# Mutations at an antibody interface with a Bacillales helix-turn-helix protein

The starting design is an antibody Fv that sits against helices and adjoining loops of a helix-turn-helix protein from Bacillales. All structures and effects on binding described here come from computation, not experiment.

Target sequence: MERKCILGEILREENLTQTKLAEISGVPQSAVSRYSKGQSRLYDINHLFALAKALDRSIEDLFAEEQ

Starting design: VH: EVQLVESGGGLVQPKGSLKLSCAASGFTFSDYAMNWVRQAPGKGLEWVARIQDKSQNYATYYADSVKDRFTISRDDSQSMLYLQMNNLKTEDTAMYYCVREPKRDRFGPTRRVFEYWGQGTLVTVSA VL: DIQMTQSTSSLSASLGDRVTISCRASQDIYLRLNWYQQKPDGTVKVLIYYASRLQSGVPSRFSGSGSGTDYSLTISNLEQEDIATYFCQQVLLYPLTFGGGTKLEIK

Co-folded model of the target and the binder:
Amino acid sequence: MERKCILGEILREENLTQTKLAEISGVPQSAVSRYSKGQSRLYDINHLFALAKALDRSIEDLFAEEQ
Amino acid sequence: EVQLVESGGGLVQPKGSLKLSCAASGFTFSDYAMNWVRQAPGKGLEWVARIQDKSQNYATYYADSVKDRFTISRDDSQSMLYLQMNNLKTEDTAMYYCVREPKRDRFGPTRRVFEYWGQGTLVTVSA
Amino acid sequence: DIQMTQSTSSLSASLGDRVTISCRASQDIYLRLNWYQQKPDGTVKVLIYYASRLQSGVPSRFSGSGSGTDYSLTISNLEQEDIATYFCQQVLLYPLTFGGGTKLEIK
Repeated sequence: MERKCILGEILREENLTQTKLAEISGVPQSAVSRYSKGQSRLYDINHLFALAKALDRSIEDLFAEEQ
Repeated sequence: EVQLVESGGGLVQPKGSLKLSCAASGFTFSDYAMNWVRQAPGKGLEWVARIQDKSQNYATYYADSVKDRFTISRDDSQSMLYLQMNNLKTEDTAMYYCVREPKRDRFGPTRRVFEYWGQGTLVTVSA
Repeated sequence: DIQMTQSTSSLSASLGDRVTISCRASQDIYLRLNWYQQKPDGTVKVLIYYASRLQSGVPSRFSGSGSGTDYSLTISNLEQEDIATYFCQQVLLYPLTFGGGTKLEIK
């Protein structure tokens, strides 16, 4: 069972740009962009905690099972 | 009949400590993020601290002015919210409000909406 | 920190008037803006969330608008019970800052 980062879906639903999320989380925009595509297999744990905090989510809520 | 009843306010000297309580009823307390907001006499509203619900592992957040002096906590079994205030300063003099957010919506715009407010408890820090 | 400015601290108006209260953020807050009413007795309630969405139970004469850094609360057909102080609040970034408030009085 493969899991994917759903950051891209979250940004669309919250009407929030990758650039703004990078600003409020402190995560580099290039990393936000890469994670948002949902294809990355490697994630910086500090980025995950920062993104989760910025979005009021748990880390596991940034991921979902792929259909 | 959502009710939020604050208690524990009073007169305290600088560098003293005080613990505020908020008794909640009429809803499933563990499903809701909670906040403290204060208002100095004749002044505006100031957010003080936030504590997430159980689903978000009770994460806490503080205003810089109170960080390392105040501790927000909760007891879901008793439906109680707390604010431990240490090393109090005269600028901490305020009415302190217990505030509930709406039930969490994973994608909705209701996050960090201060939906229900208690009547407040007065803290006076005076030499 | 995001600063929230309500440039008008006090406003007088007549019953039945339409009044607009302004709120400006120091940076774009992406509609993460709430409006609160504090009655003279100190009770507080939310009126508007997400810039323009009306809280359940709030009269439709209240409305919110704006985007980016500039937001407004409009009260149409002003009533006696609307005597209150109105606060905006941004909820994009910690600390979750309020504007300084606008006190509304009826002439």

Numbering runs sequentially along each chain, not by an antibody scheme. Heavy-chain Arg50 and Arg112 form salt bridges with target Asp56, while heavy-chain Arg111 and light-chain Arg32 pair with target Glu14. Light-chain Tyr30 lies against target Leu16 and Lys20, and light-chain Leu92 and Leu93 cover target Ile24. Each round is compared with the reference, the best design so far.

## Round 1: Arg112His + Asp28Tyr

If the binder undergoes heavy-chain Arg112His + light-chain Asp28Tyr, its complex with the target is predicted to form less readily. In the reference, Arg112 pairs with target Asp56, whereas Asp28 only grazes target Lys20. The variant cannot be placed reliably. Histidine, being mostly neutral, may be a poor partner for aspartate, but the mutations are not tested separately.

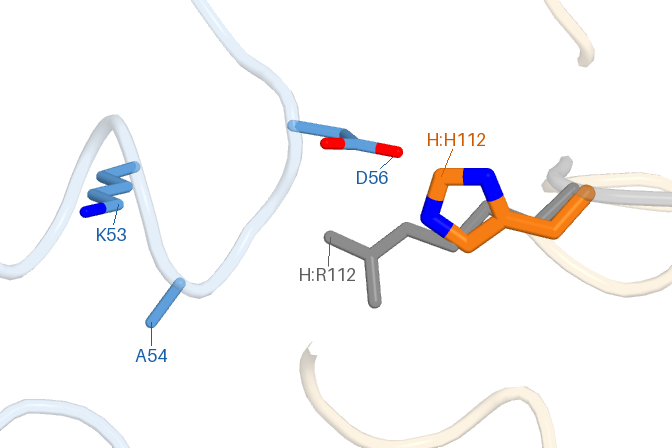
Heavy-chain Arg112His is laid onto the earlier pose, with the old side chain gray, the new one orange and target Lys53, Ala54 and Asp56 blue. These views use one predicted model apiece and draw its polar contacts as dashes; the discussion ignores those that don't recur across predictions.

## Round 2: Arg50Ser

Against the reference, heavy-chain Arg50Ser is predicted to bind worse. Serine is short and uncharged, so it cannot reproduce the salt bridge to target Asp56. That loss is the likely cause, although the variant's binding geometry is uncertain.

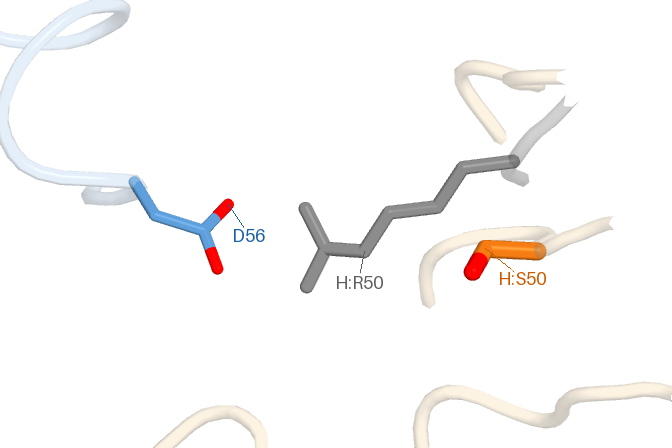
Heavy-chain Arg50Ser is shown beside target Asp56.

## Round 3: Arg112Ser + Tyr94Arg

With heavy-chain Arg112Ser + light-chain Tyr94Arg, predicted binding weakens relative to the reference. The pair removes an arginine that bonds with target Asp56 and adds one where tyrosine scarcely reaches it. No dependable pose emerges, and the mutations' separate effects are unknown.

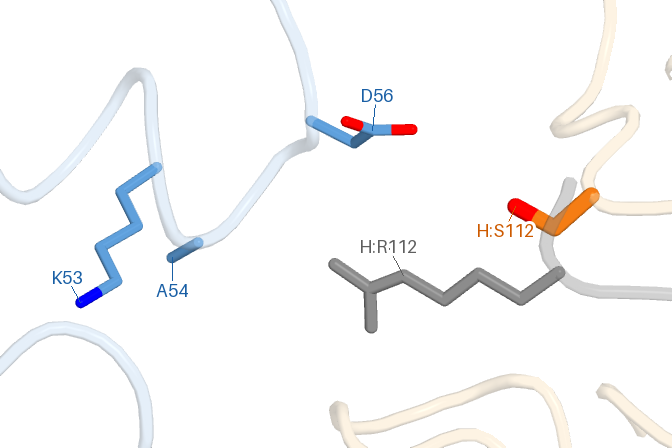
Heavy-chain Arg112Ser is shown with target Lys53, Ala54 and Asp56.

## Round 4: Phe107Tyr

If the binder takes heavy-chain Phe107Tyr, the complex is expected to form less readily. Phenylalanine rests against target Ile10, Glu13 and Arg57. An added hydroxyl may be hard to accommodate there, but the variant's placement is too uncertain to confirm this.

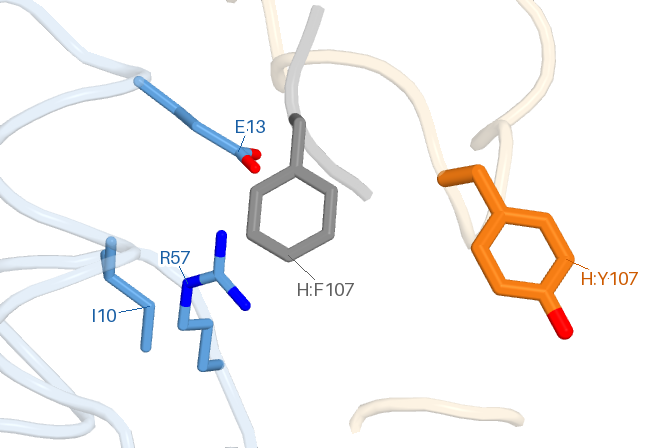
Heavy-chain Phe107Tyr is laid onto the earlier pose beside target Ile10, Glu13 and Arg57.

## Round 5: Leu93Asp

Compared with the reference, light-chain Leu93Asp is predicted to bind far better, and it is carried forward. Both side chains touch target Ile24, so the local contact does not explain the gain. Elsewhere, light-chain Leu92 now meets target Lys20 and heavy-chain Arg112 hydrogen-bonds to the backbone of target Ala54. Heavy-chain Arg106 also loses its close approach to the like-charged target Arg57, suggesting that the interface resettles.

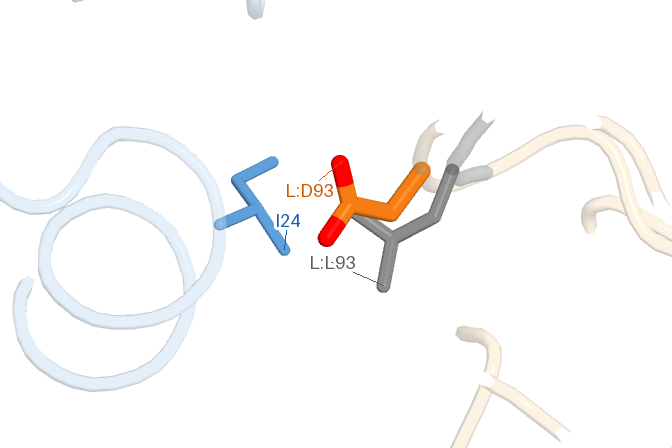
Light-chain Leu93Asp is shown beside target Ile24.

## Round 6: Arg50Lys

Heavy-chain Arg50Lys leaves predicted binding about unchanged, and the reference stays. Lysine keeps the salt bridge to target Asp56. Together with the serine result, this suggests that the position needs a long, positive side chain.

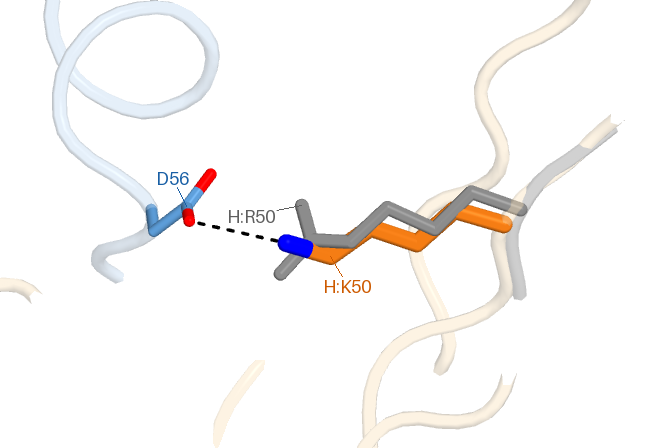
Heavy-chain Arg50Lys is shown beside target Asp56.

## Round 7: Pro109Thr + Arg111Asp

If the heavy chain undergoes Pro109Thr + Arg111Asp, the complex is predicted to form far less readily. Pro109 lies against target Glu14, and Arg111 forms salt bridges with target Glu14 and Asp56. The variant has no trustworthy pose. Those acids plausibly repel the new aspartate, though losing proline could also reshape the loop.

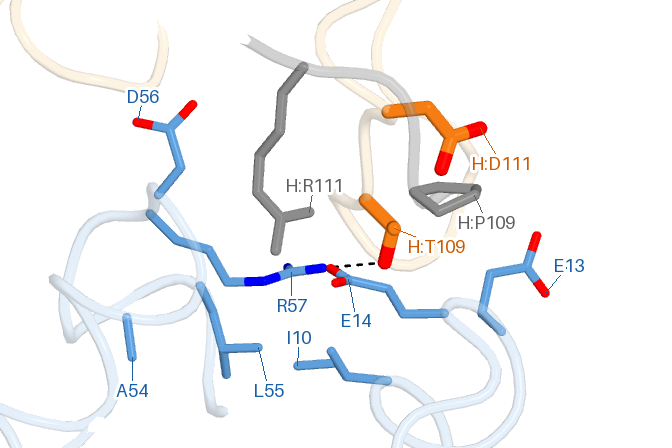
Heavy-chain Pro109Thr + Arg111Asp is shown with target residues including Glu14, Leu55 and Asp56.

## Round 8: Arg104Tyr

Set against the reference, heavy-chain Arg104Tyr gives worse computed binding. Arginine hydrogen-bonds to the backbone of target Asp56, whereas tyrosine lies against target Arg57 and Asp61 and hydrogen-bonds to the latter. Heavy-chain Arg106 also comes close to target Arg57 again. The new contacts apparently do not offset the lost bond and this possible repulsion.

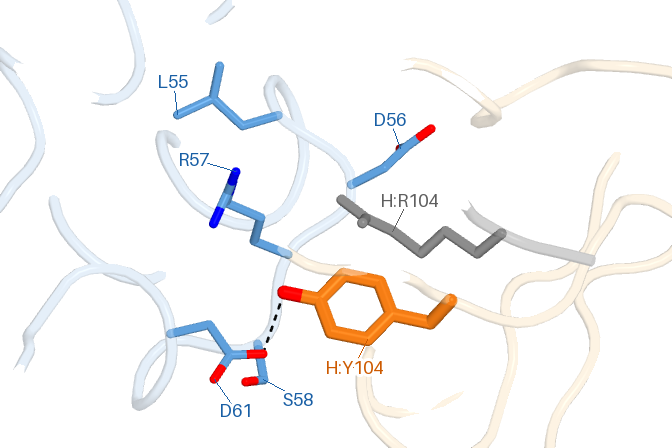
Heavy-chain Arg104Tyr is shown with target residues including Asp56, Arg57 and Asp61.

## Round 9: Tyr50Gln

With light-chain Tyr50Gln, modelled binding weakens relative to the reference. Tyrosine only brushes target Glu14 and Asn15, and glutamine makes no lasting contact. Light-chain Arg32 also loses contact with target Leu16, so the ring may help position its neighbours.

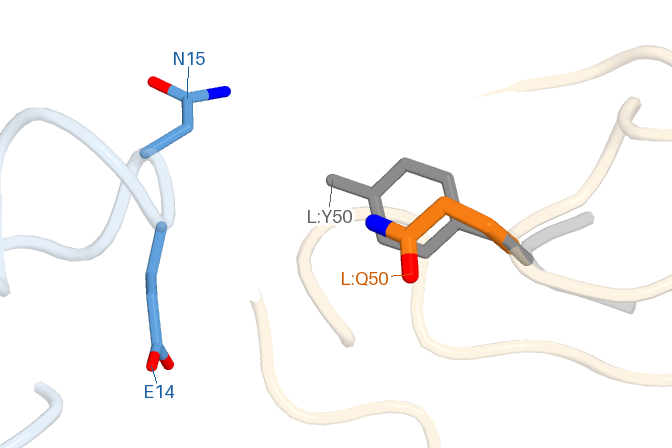
Light-chain Tyr50Gln is shown with target Glu14 and Asn15.

## Round 10: Gln56Leu

If the binder takes heavy-chain Gln56Leu, the complex is predicted to form more readily, and this variant becomes the reference. Glutamine touches target Arg57 and hydrogen-bonds to its backbone, while leucine lies along target Asp56, Arg57 and Ser58. Even polar residues offer carbon surface, and the broader packing appears to outweigh the lost bond.

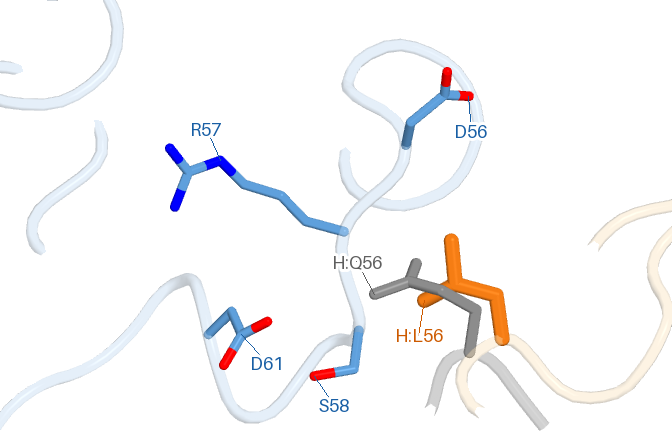
Heavy-chain Gln56Leu is shown with target Asp56, Arg57, Ser58 and Asp61.

## Round 11: Gln27Arg + Asp93Glu

Against the reference, light-chain Gln27Arg + Asp93Glu is predicted to bind worse. Position 27 trades a hydrogen bond to target Lys20 for a salt bridge to target Glu23. The longer Glu93 still touches target Ile24 but brings its negative charge near that same Glu23. Light-chain Tyr30 also loses its hold on target Thr17. Either mutation could be responsible.

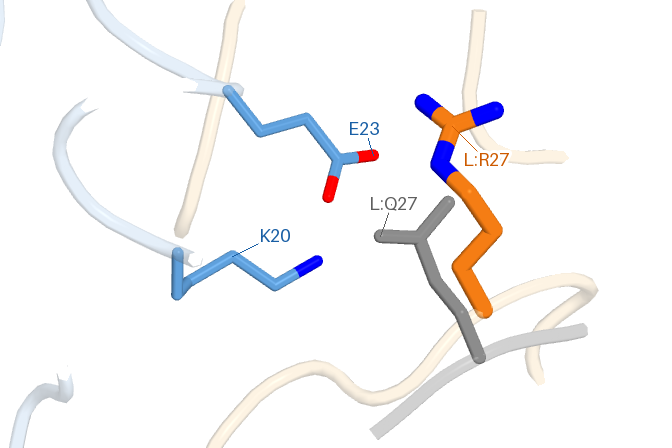
Light-chain Gln27Arg is shown with target Lys20 and Glu23.

## Round 12: Gln27Arg + Tyr50Leu

Light-chain Gln27Arg + Tyr50Leu weakens predicted binding relative to the reference. Arg27 again pairs with target Glu23 in place of the bond to target Lys20, while Leu50 loses tyrosine's faint contact with target Glu14 and Asn15. Because replacing Tyr50 alone is unfavorable in round 9, the decline cannot be assigned to Arg27.

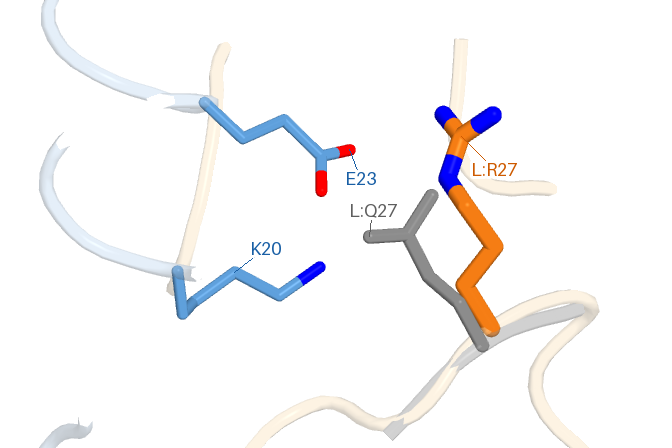
Light-chain Gln27Arg is shown in this variant beside target Lys20 and Glu23.

## Round 13: Leu92Asp

If the binder undergoes light-chain Leu92Asp, the complex is expected to form far less readily. Leucine nestles against target Lys20 and Ile24, and the variant cannot be positioned with confidence. Nonpolar packing probably matters more here than any charge pairing with the lysine.

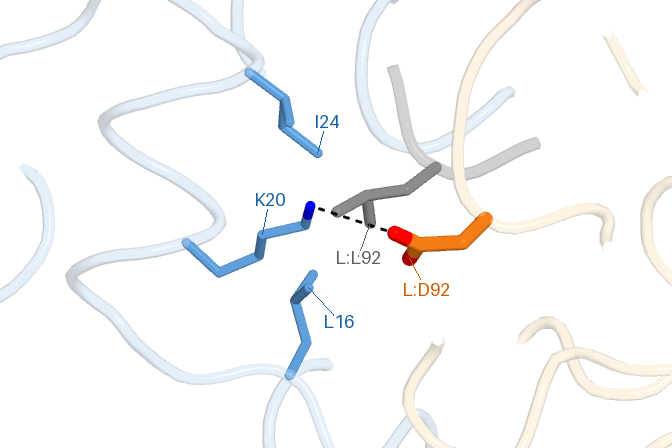
Light-chain Leu92Asp is shown with target Leu16, Lys20 and Ile24.

## Round 14: Arg106Trp

Heavy-chain Arg106Trp is about equivalent to the reference in predicted binding and is not kept. The backbone hydrogen bond to target Arg57 survives, and tryptophan replaces a like-charge approach with packing against target Ile6, Arg57 and Asp61. Light-chain Arg32 loses its salt bridge to target Glu14, so gains and losses may cancel.

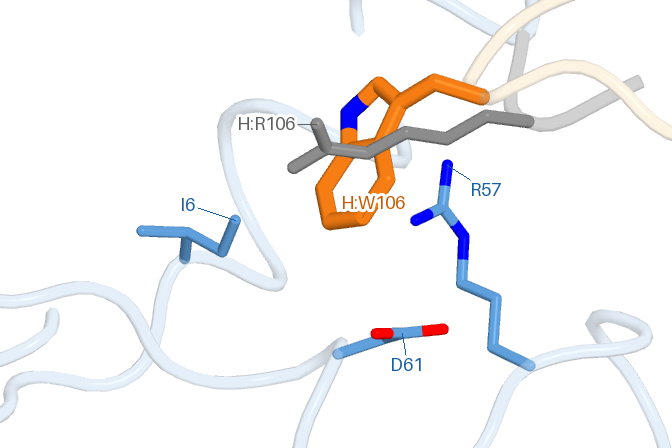
Heavy-chain Arg106Trp is shown with target Ile6, Arg57 and Asp61.

## Round 15: Leu56Ala

With heavy-chain Leu56Ala, computed binding weakens relative to the reference. Leucine spans target Asp56, Arg57 and Ser58, but alanine hardly reaches the first of these. This supports the inference that the position needs enough bulk to cover the loop.

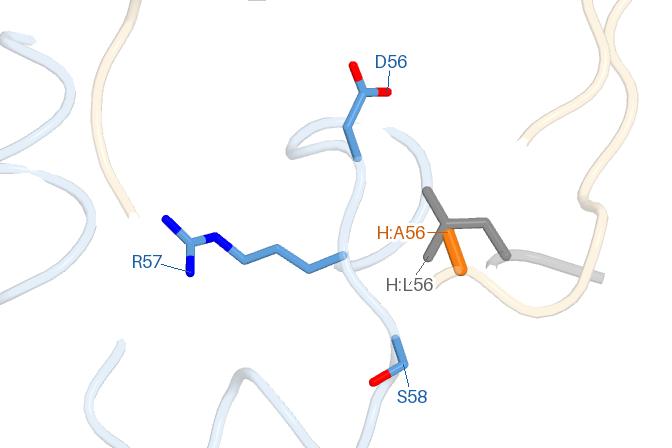
Heavy-chain Leu56Ala is shown with target Asp56, Arg57 and Ser58.

## Round 16: Leu92Phe

If the binder takes light-chain Leu92Phe, the complex is predicted to form far less readily. Phenylalanine retains contact with target Lys20 and Ile24 and adds target Leu16, but light-chain Tyr30 loses its packing and hydrogen bond with target Thr17. The larger ring may displace this neighbour, implying that shape matters as well as hydrophobicity.

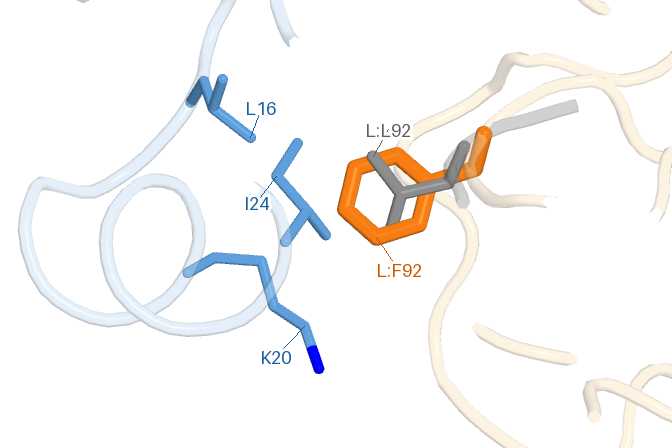
Light-chain Leu92Phe is shown with target Leu16, Lys20 and Ile24.

## Round 17: Tyr94Lys

Compared with the reference, light-chain Tyr94Lys is predicted to bind about equally and is not adopted. Tyrosine only skims target Asp56, and lysine finds no stable partner. A positive charge near an acid does not guarantee a salt bridge.

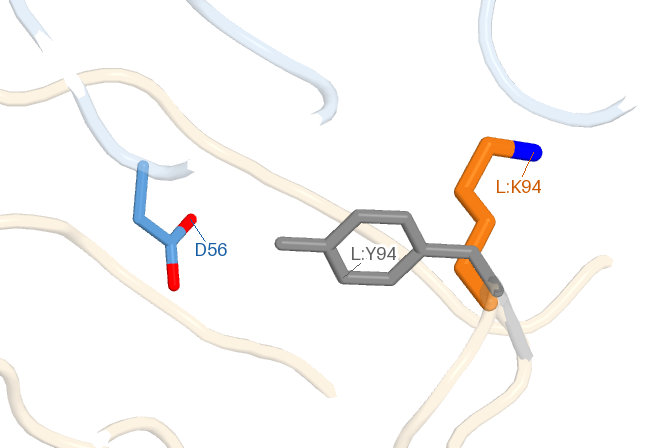
Light-chain Tyr94Lys is shown beside target Asp56.

## Round 18: Arg111Tyr + Tyr30Phe

With heavy-chain Arg111Tyr + light-chain Tyr30Phe, predicted binding improves on the reference, and both mutations are kept. Tyr111 makes no persistent contact, giving up arginine's salt bridge to target Glu14 and its packing against target Asp56. Phe30 still covers target Leu16, Thr17 and Lys20 but lacks the hydrogen bond to Thr17. Meanwhile, heavy-chain Thr110 meets target Asp56, and light-chain Arg32 exchanges its salt bridge with target Glu14 for a bond to the backbone of target Asn15. These contacts do not clearly explain the gain, and neither mutation can be credited alone.

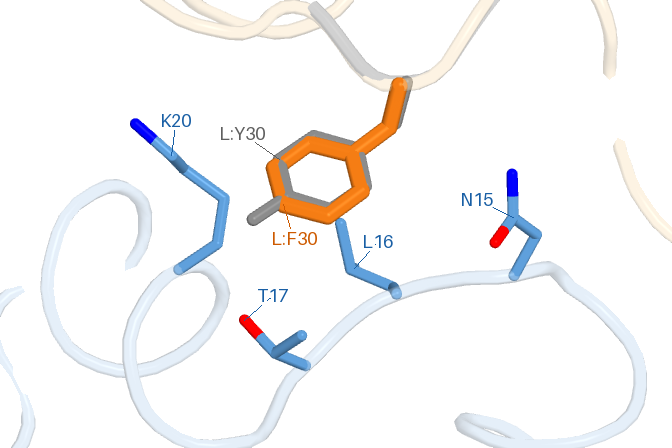
Light-chain Tyr30Phe is shown with target Asn15, Leu16, Thr17 and Lys20.

## The final design

The best design combines heavy-chain Gln56Leu + Arg111Tyr with light-chain Tyr30Phe + Leu93Asp. Its interface is modelled with confidence, and it is predicted to bind far better than the starting design.

Final sequence: VH: EVQLVESGGGLVQPKGSLKLSCAASGFTFSDYAMNWVRQAPGKGLEWVARIQDKSLNYATYYADSVKDRFTISRDDSQSMLYLQMNNLKTEDTAMYYCVREPKRDRFGPTYRVFEYWGQGTLVTVSA VL: DIQMTQSTSSLSASLGDRVTISCRASQDIFLRLNWYQQKPDGTVKVLIYYASRLQSGVPSRFSGSGSGTDYSLTISNLEQEDIATYFCQQVLDYPLTFGGGTKLEIK

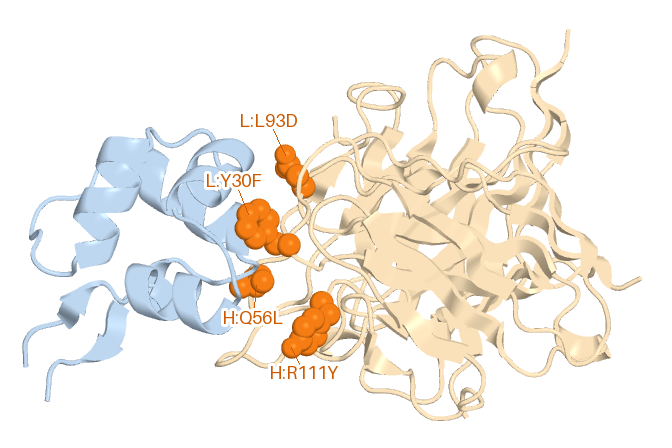
The whole final complex shows the target in pale blue and the binder in pale orange, with side chains that differ from the start as orange spheres.

## What the target wants from a binder

Around target Asp56, the predictions favor long, positive side chains: arginine or lysine at heavy-chain 50, and probably arginine at heavy-chain 112, which is changed only in pairs. Leucine at heavy-chain 56 suits the same target loop better than glutamine or alanine.

Along the target surface from Leu16 to Ile24, they favor closely fitted nonpolar packing from light-chain Leu92, with an aromatic ring retained at light-chain 30. Aspartate is strongly preferred to leucine at light-chain 93, although the reason is unclear.

The predictions argue against aspartate or phenylalanine at light-chain 92, tyrosine at heavy-chain 104 or 107, and loss of the ring at light-chain 50. On the evidence of a paired mutation, they also discourage an acid at heavy-chain 111, between target Glu14 and Asp56.